Designing a nanobody against GrpE

The target is the molecular chaperone GrpE from Gammaproteobacteria: MQPQTKQEIKVPKMYLTILNHLYEIERKVGDLDEFKKITRNIEKIKNAFLLEDGNEISYEDPMGQKFDETRLDLEAHIVGTNTENLEVIDVVKPIIRVKNQLLGRSYVVQRGIVSVESK

The starting binder is a nanobody, numbered sequentially along its chain: QVQLVESGGGLVRPGGSLRLSCAASGSTSSIHIMGWYRQAPGKQRELVARILSSGRTTYADSVKGRFTISRDNAKNAVYLQMNSLKPEDTAVYYCNALAYDETFVEYWGQGTQVTVSS

Co-folded model of the target and the binder:
């Protein structure tokens, strides 16, 4: 993916608010077996956010992903003293990214806020 | 700001049980991880158990199967049920919380003494 150009994409603040709350709902619903059917509706809402000029915005859950210094899309707190083989164990905020499929471009609007631990 | 207050420590014979409690007060909605650490005389503080806001738990190998961490979100409290206690479990036990509000902040309680001796 190409880095962001100088031309800024306008992101409504309300979109960020809604996407962060939708992430929290998805996480809570996913923990409750009786509500797993609702997860599909959450996914459809998540994927309906569109911006100008063919840009799309969505959140991404980094839970369980590997962390190292190449992850510019994350802000991490290391739990414990071992810094090798770090993985995401807790997600405070998801990654929010704008993508343009036609232009092959993407950029991070909100870094994921996470805790990481060696293992 | 968050304040953590531990209780439930004491003297117990080997094989006995204790239940530790940690009450959180203040800006508790910002807490994401809570847990228990312990420090024995002359040793470094070590993780005992941790519970995430999701309910996922992690235990030190030395306490697996004997200790159980749980939380009560309505009371902003975390508990450590310690069964089958051994003299090696003797330590000051500290409640710990990791919070996020624009930055990560770690909070510690004052500690509660657990002594296991015959």
């Amino acid at each position: 993916m190409q880095p962001q150009t100088k031309q800024e994409i306008k992101v409504p603040k309300m979109y960020l608010t809604i996407l962060n709350h939708l992430y929290e709902i998805e996480r809570k619903v996913g923990d409750l077996d009786e509500f797993k059917k609702i997860t599909r509706n959450i996914e459809k809402i998540k994927n309906a956010f569109l911006l100008e000029d063919g840009n799309e915005i969505s959140y991404e859950d980094p839970m369980g992903q590997k962390f190292d210094e190449t992850r510019l899309d994350l802000e991490a707190h290391i739990v414990g003293t071992n810094t090798e083989n770090l993985e995401v164990i807790d997600v405070v905020k998801p990654i929010i990214r704008v993508k343009n499929q036609l232009l092959g471009r993407s950029y991070v609007v909100q870094r994921g806020i996470v805790s990481v631990e060696s293992k | 700001q968050v304040q953590l207050v531990e209780s439930g420590g004491g003297l117990v014979r080997p094989g006995g049980s204790l239940r530790l409690s940690c009450a959180a007060s203040g800006s508790t909605s910002s807490i994401h991880i809570m847990g228990w650490y312990r420090q024995a005389p002359g040793k470094q503080r070590e993780l005992v158990a941790r519970i995430l806001s999701s309910g996922r738990t992690t235990y030190a190998d030395s306490v697996k199967g004997r200790f159980t961490i749980s939380r009560d979100n309505a009371k902003n409290a975390v508990y450590l049920q310690m069964n089958s206690l051994k003299p090696e479990d003797t330590a000051v036990y500290y409640c710990n919380a990791l919070a996020y509000d624009e930055t990560f902040v770690e909070y510690w309680g004052q500690g509660t003494q657990v002594t296991v001796s015959s």

Nothing here is measured; every structure and every effect on binding is a computed prediction.

1. Would you expect Y100V with F104Y to destabilise the binder–target complex? Prediction: yes, the complex is likely destabilised. In CDR3 of the parent, here the starting binder, Tyr100 and Phe104 lie against the target's Val92 and Ile113, and Phe104 also reaches His77 and Val114. The mutant cannot be placed reliably. Valine may be too short for this largely hydrophobic patch, or the new hydroxyl at 104 may fit poorly.

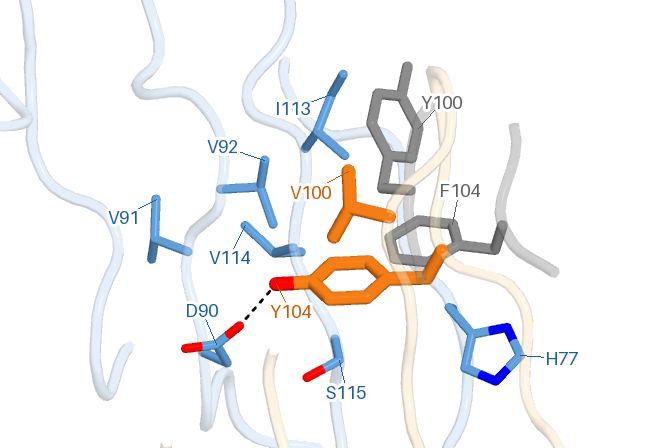
Y100V and F104Y near target His77, Val92 and Ile113, with old side chains gray, new ones orange and target residues blue. Dashes in these pictures mark polar contacts in a single prediction; the text goes by what most predictions agree on, which may be fewer bonds.

2. How does binding shift, if at all, with S53W and Y100S? Prediction: it shifts downward. The parent's Ser53, in CDR2, only grazes the target's Asp90, and the mutant has no dependable binding geometry. Serine cannot cover Val92 and Ile113 as Tyr100 does, though the bulky tryptophan may share the blame.

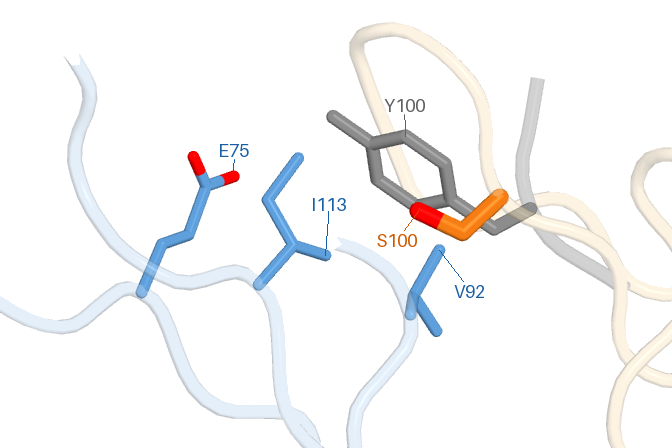
Y100S near target Glu75, Val92 and Ile113.

3. Does Y100D help or harm binding? Prediction: it harms it. The mutant's position on the target is again uncertain, and this time the substitution stands alone. A short, charged aspartate is probably a poor replacement for a ring resting on the target's Val92 and Ile113.

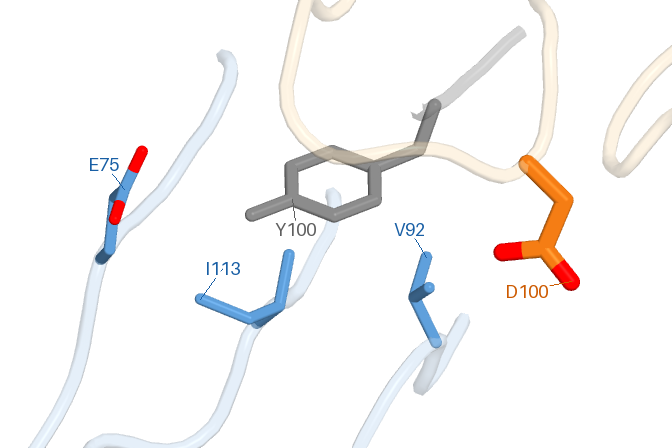
Y100D laid onto the parent's pose, near target Glu75, Val92 and Ile113.

4. Could H32M with F104Q give the binder a tighter hold on the target? Prediction: no, a looser hold. The parent's His32, in CDR1, leans on the target's Val92, which Phe104 also covers. The mutant removes both rings and finds no convincing fit. Polar glutamine seems ill suited to the patch, but the effects cannot be separated.

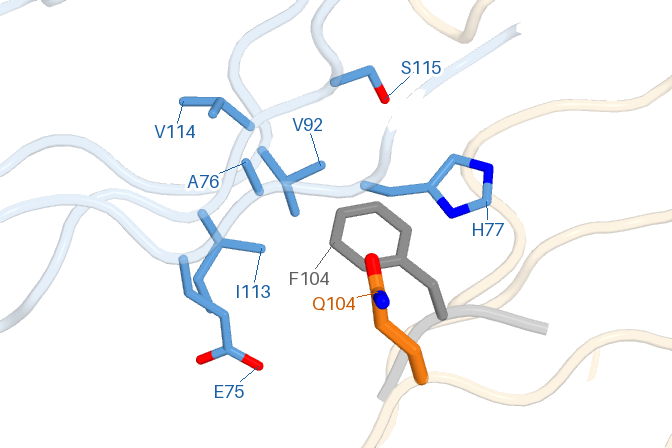
F104Q near target His77, Val92, Ile113 and Val114.

5. Would you expect S54D with E106Y to destabilise the complex? Prediction: no, the complex is likely stabilised. Neither original residue has a lasting target contact. Now Tyr106, in CDR3, rests against the target's His77 and hydrogen-bonds to it, while Asp54, in CDR2, brushes Met63. The binder's Arg56 also gains a hydrogen bond to the backbone of target Ile89. Tyrosine's ring and hydroxyl suit a histidine partner, although either substitution could contribute. This mutant becomes the parent.

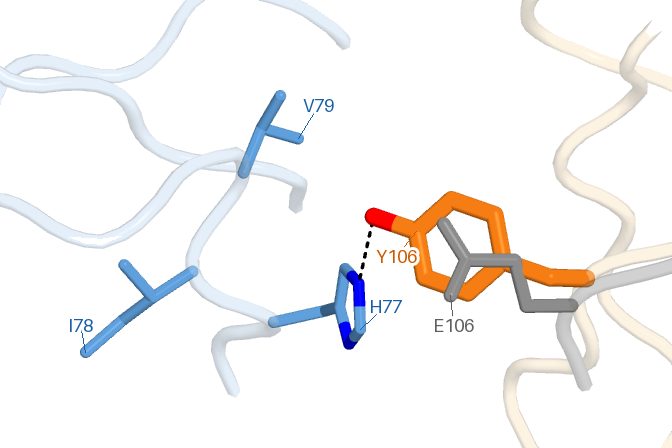
E106Y near target His77, Ile78 and Val79.

6. Which way, if any, does binding shift with S53G and F104R? Prediction: it shifts sharply downward. In the current parent, Ser53 hydrogen-bonds to the target's Asp90, and Phe104 covers His77, Val92 and Ile113. No trustworthy arrangement emerges for the mutant. Glycine has no hydroxyl, and arginine brings charge to a mostly nonpolar surface, which is plausibly the larger cost.

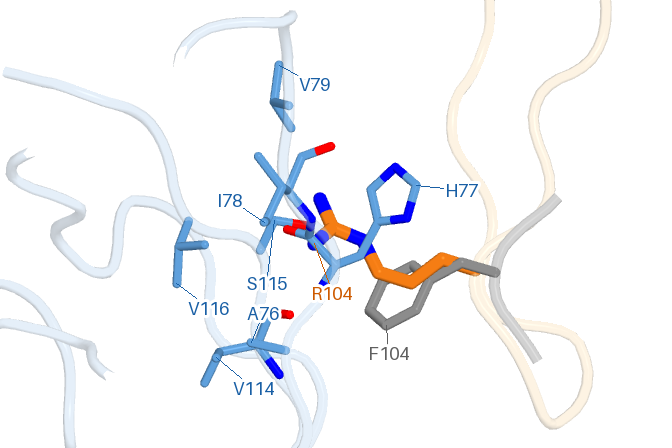
F104R laid onto the parent's pose, near target His77, Val79 and Val114.

7. Plainly put, do R50K and F104L help or harm binding? Prediction: they harm it greatly. The parent's Arg50, in CDR2, forms a salt bridge with the target's Glu117. Lysine keeps the charge and leucine keeps Phe104's hydrophobicity, yet the mutant cannot be positioned with confidence. Shape may matter too: arginine's forked tip, phenylalanine's flat ring, or both.

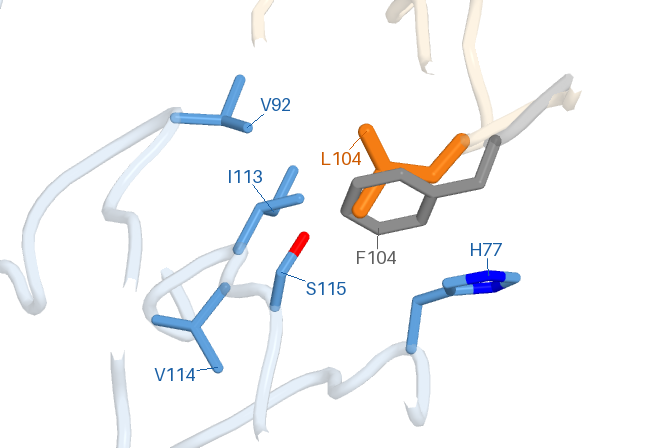
F104L near target His77, Val92 and Ile113.

8. Could H32R tighten the binder's hold? Prediction: yes, a tighter hold. The parent's His32 sits against the target's Asp90 and Val92 and hydrogen-bonds to Asp90. Arg32 keeps that packing, forms a salt bridge with Asp90 and hydrogen-bonds to the backbone of Val91. Its reach and positive charge appear to suit this acidic spot, even though the binder's Ser53 loses its own bond to Asp90. Arg32 is carried forward.

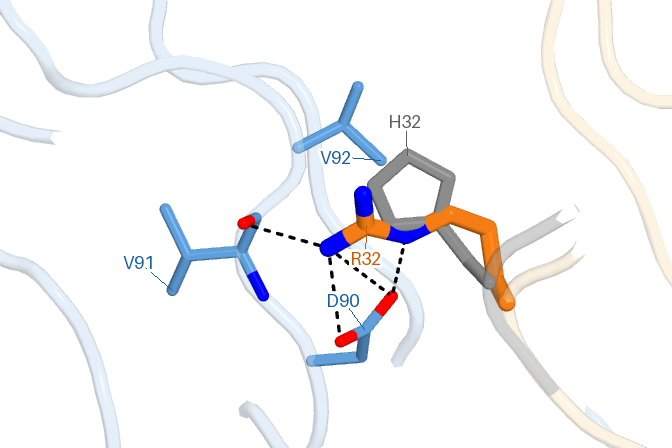
H32R near target Asp90, Val91 and Val92.

9. Would you expect I33F with R50N to destabilise the complex? Prediction: yes, it is likely destabilised. In CDR1, Ile33 only skims the target's Val79, Ile89 and Ser115, whereas Phe33 settles against Val79. Asn50, however, gives up Arg50's salt bridge to Glu117 and most of its contact with Val79. Those losses probably outweigh anything the new ring adds.

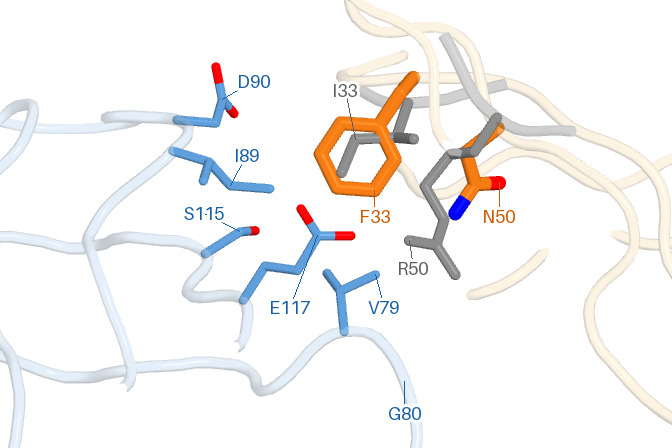
I33F and R50N near target Val79, Ile89, Ser115 and Glu117.

10. How does binding shift, if at all, with R32H and F104P? Prediction: it shifts far downward. The mutant gives up the arginine paired with the target's Asp90 and the ring covering His77, Val92 and Ile113, and its placement becomes unreliable. It differs from mutant 5, which has a defined interface, only by Pro104. Proline therefore seems responsible for that uncertainty, perhaps by reshaping CDR3 as well as removing the aromatic ring.

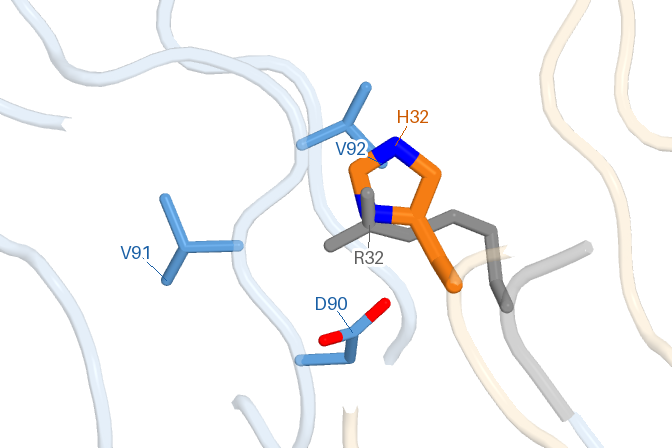
R32H near target Asp90, Val91 and Val92.

11. Do L98S and F104L help or harm binding? Prediction: they harm it severely. In the parent's CDR3, Leu98 and Phe104 both press against the target's His77. With smaller side chains at both positions, the mutant has no credible fit. Too little surface may remain around His77, though neither substitution is tested alone.

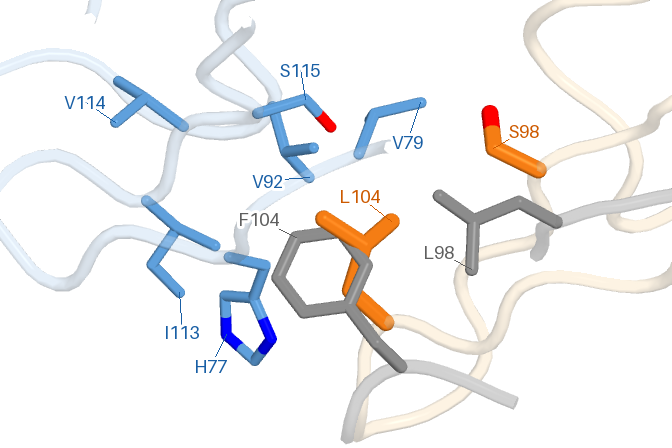
F104L and L98S near target His77, Val79, Val92 and Ile113.

12. Could M34T with T57I give a tighter hold? Prediction: yes, the hold tightens. Neither position 34 in CDR1 nor 57 in CDR2 makes steady contact with the target, before or after. The binder's Ser53 regains its hydrogen bond to target Asp90, which hints at an indirect adjustment of the loops, but the contacts do not establish a cause. Both substitutions join the parent.

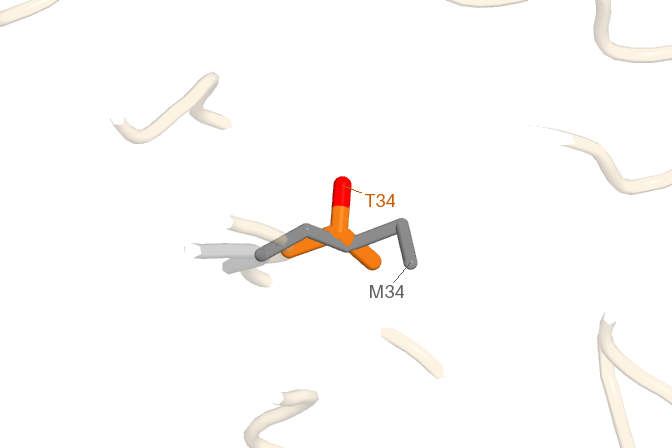
M34T, with no target residue close enough to draw.

13. Would you expect S29D with S53R to destabilise the complex? Prediction: no, stability likely stays about the same. Position 29, in CDR1, stays clear of the target as either residue. Arg53 exchanges serine's hydrogen bond to the target's Asp90 for a glancing contact, apparently at little cost. The parent is kept.

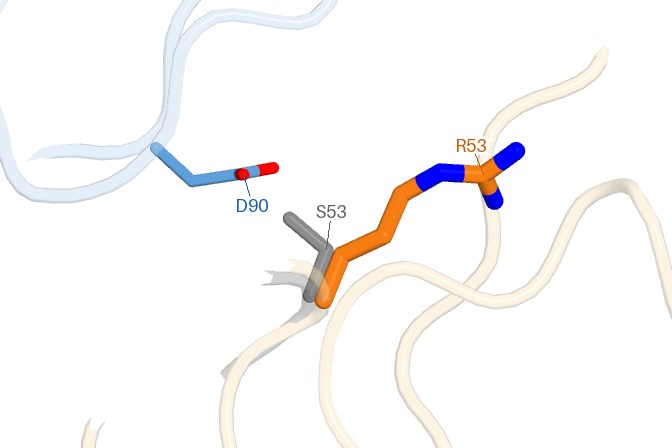
S53R near target Asp90.

14. Does binding shift with S53R and V105S? Prediction: it doesn't shift appreciably. Here Arg53 loses the bond to the target's Asp90 and finds no steady partner. Position 105, in CDR3, does not engage the target as valine or serine, which may explain its tolerance.

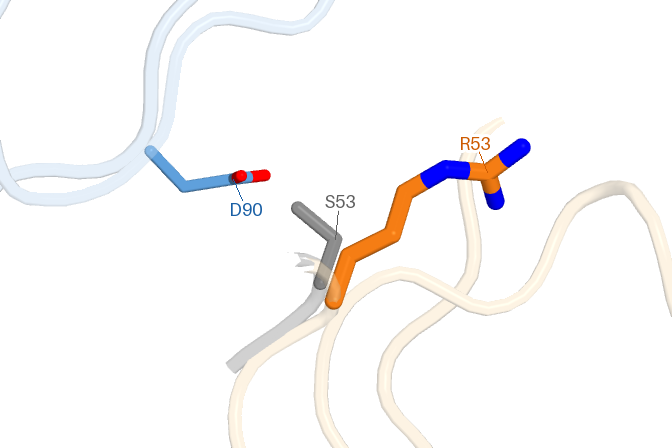
S53R beside target Asp90.

15. Do S30G and V105S help or harm binding? Prediction: neither, really. Positions 30, in CDR1, and 105 have no persistent target contacts in parent or mutant, so trimming their side chains presumably takes nothing from the interface.

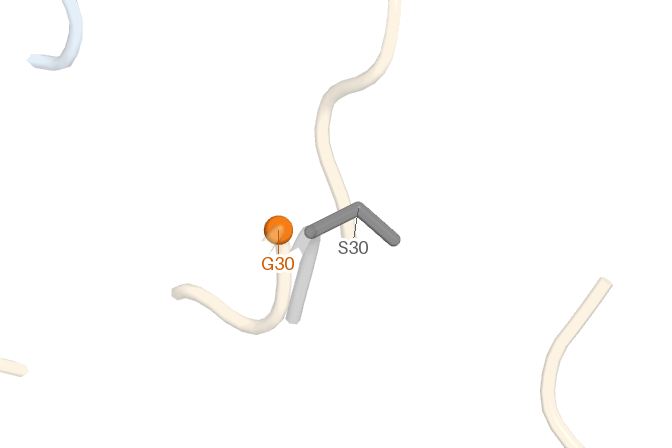
S30G, with no target residue near enough to show.

16. Could D101I give the binder a tighter hold? Prediction: no, the hold stays similar. Neither aspartate nor isoleucine at this CDR3 position engages the target, so the added hydrophobic surface seems to go unused. The binder's Phe104 picks up contact with target Val114, without evident benefit.

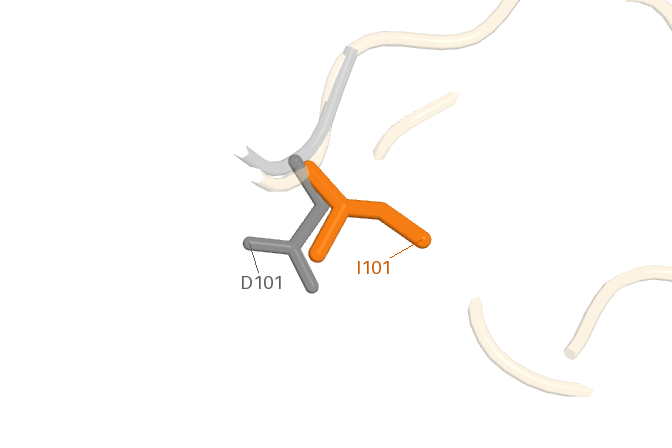
D101I, with no target residue within drawing distance.

17. Would you expect S53R with D101I to destabilise the complex? Prediction: no, stability is likely much the same. Arg53 only brushes the target's Asp90 in place of serine's hydrogen bond, Ile101 stays off the target, and Phe104 again reaches Val114. Combining the substitutions reveals no hidden gain.

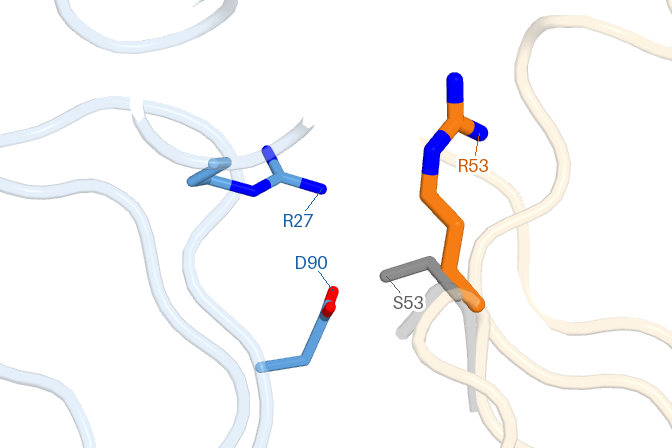
S53R near target Arg27 and Asp90.

18. How does binding shift, if at all, with S30G and T103G? Prediction: it stays about level. Neither Ser30 nor CDR3's Thr103 has a steady target contact, and nor do the glycines. The binder's Phe104 extends to target Val114 once more, and any added loop flexibility appears tolerated.

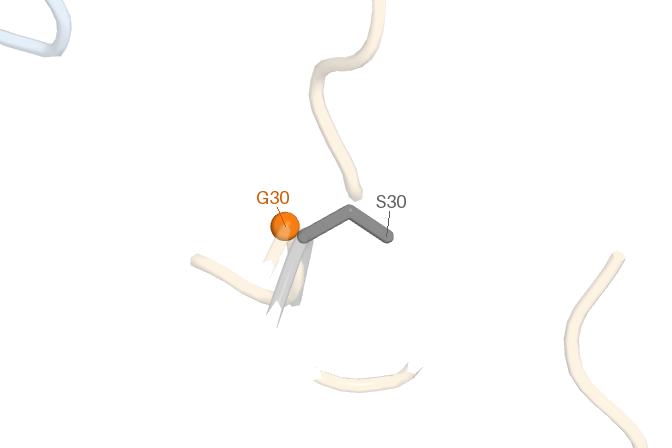
S30G, with no target residue close enough to appear.

19. Does S53R on its own help or harm binding? Prediction: neither, really. Serine's hydrogen bond to the target's Asp90 gives way to a faint contact, with no salt bridge. That bond therefore seems dispensable, perhaps because the binder's Arg32 already pairs with Asp90. The parent keeps Ser53.

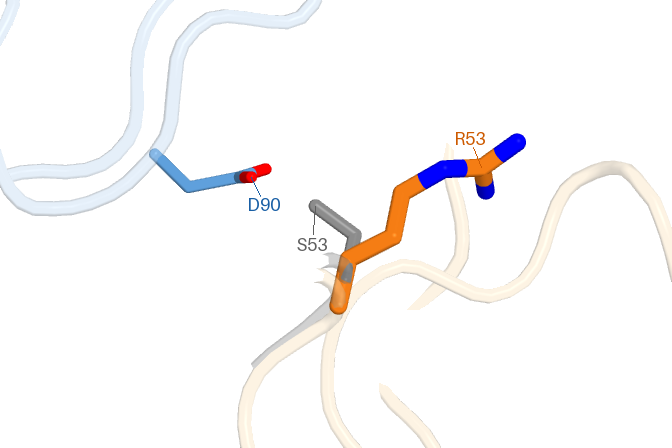
S53R alongside target Asp90.

The best design is mutant 12, which carries H32R, M34T, S54D, T57I and E106Y. It is predicted to bind far better than the starting nanobody, with moderate confidence in its modelled interface.

Its sequence is: QVQLVESGGGLVRPGGSLRLSCAASGSTSSIRITGWYRQAPGKQRELVARILSDGRITYADSVKGRFTISRDNAKNAVYLQMNSLKPEDTAVYYCNALAYDETFVYYWGQGTQVTVSS

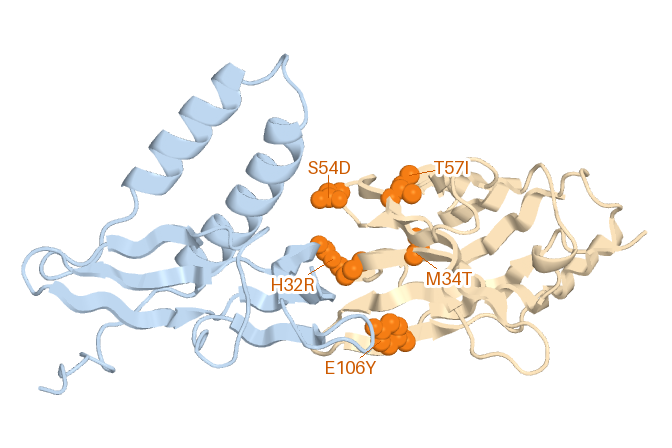
The whole final complex, with the target pale blue, the binder pale orange and side chains that differ from the start as orange spheres.

The predictions favor a binder that covers the target's strand residues His77, Val92 and Ile113 with large aromatic or hydrophobic side chains. Tyr100 and Phe104 share Val92 and Ile113, while Leu98, Phe104 and Tyr106 gather around His77, with Tyr106 adding a hydrogen bond. They also favor arginine opposite the acidic residues: the binder's Arg32 at Asp90, the clearest gain from a single substitution, and Arg50 at Glu117. In CDR2, Leu52 rests against target Ile89 and Arg56 bonds to its backbone. Thr34 and Ile57 are favored as a pair, apparently indirectly.

The predictions argue against small or charged residues at binder position 100, and against replacing Arg50, Leu98 or Phe104, although those replacements all come with a second substitution. Arginine at 53 offers no predicted gain, and neither do the substitutions tried at 29, 30, 101, 103 and 105, which lack steady contact with the target.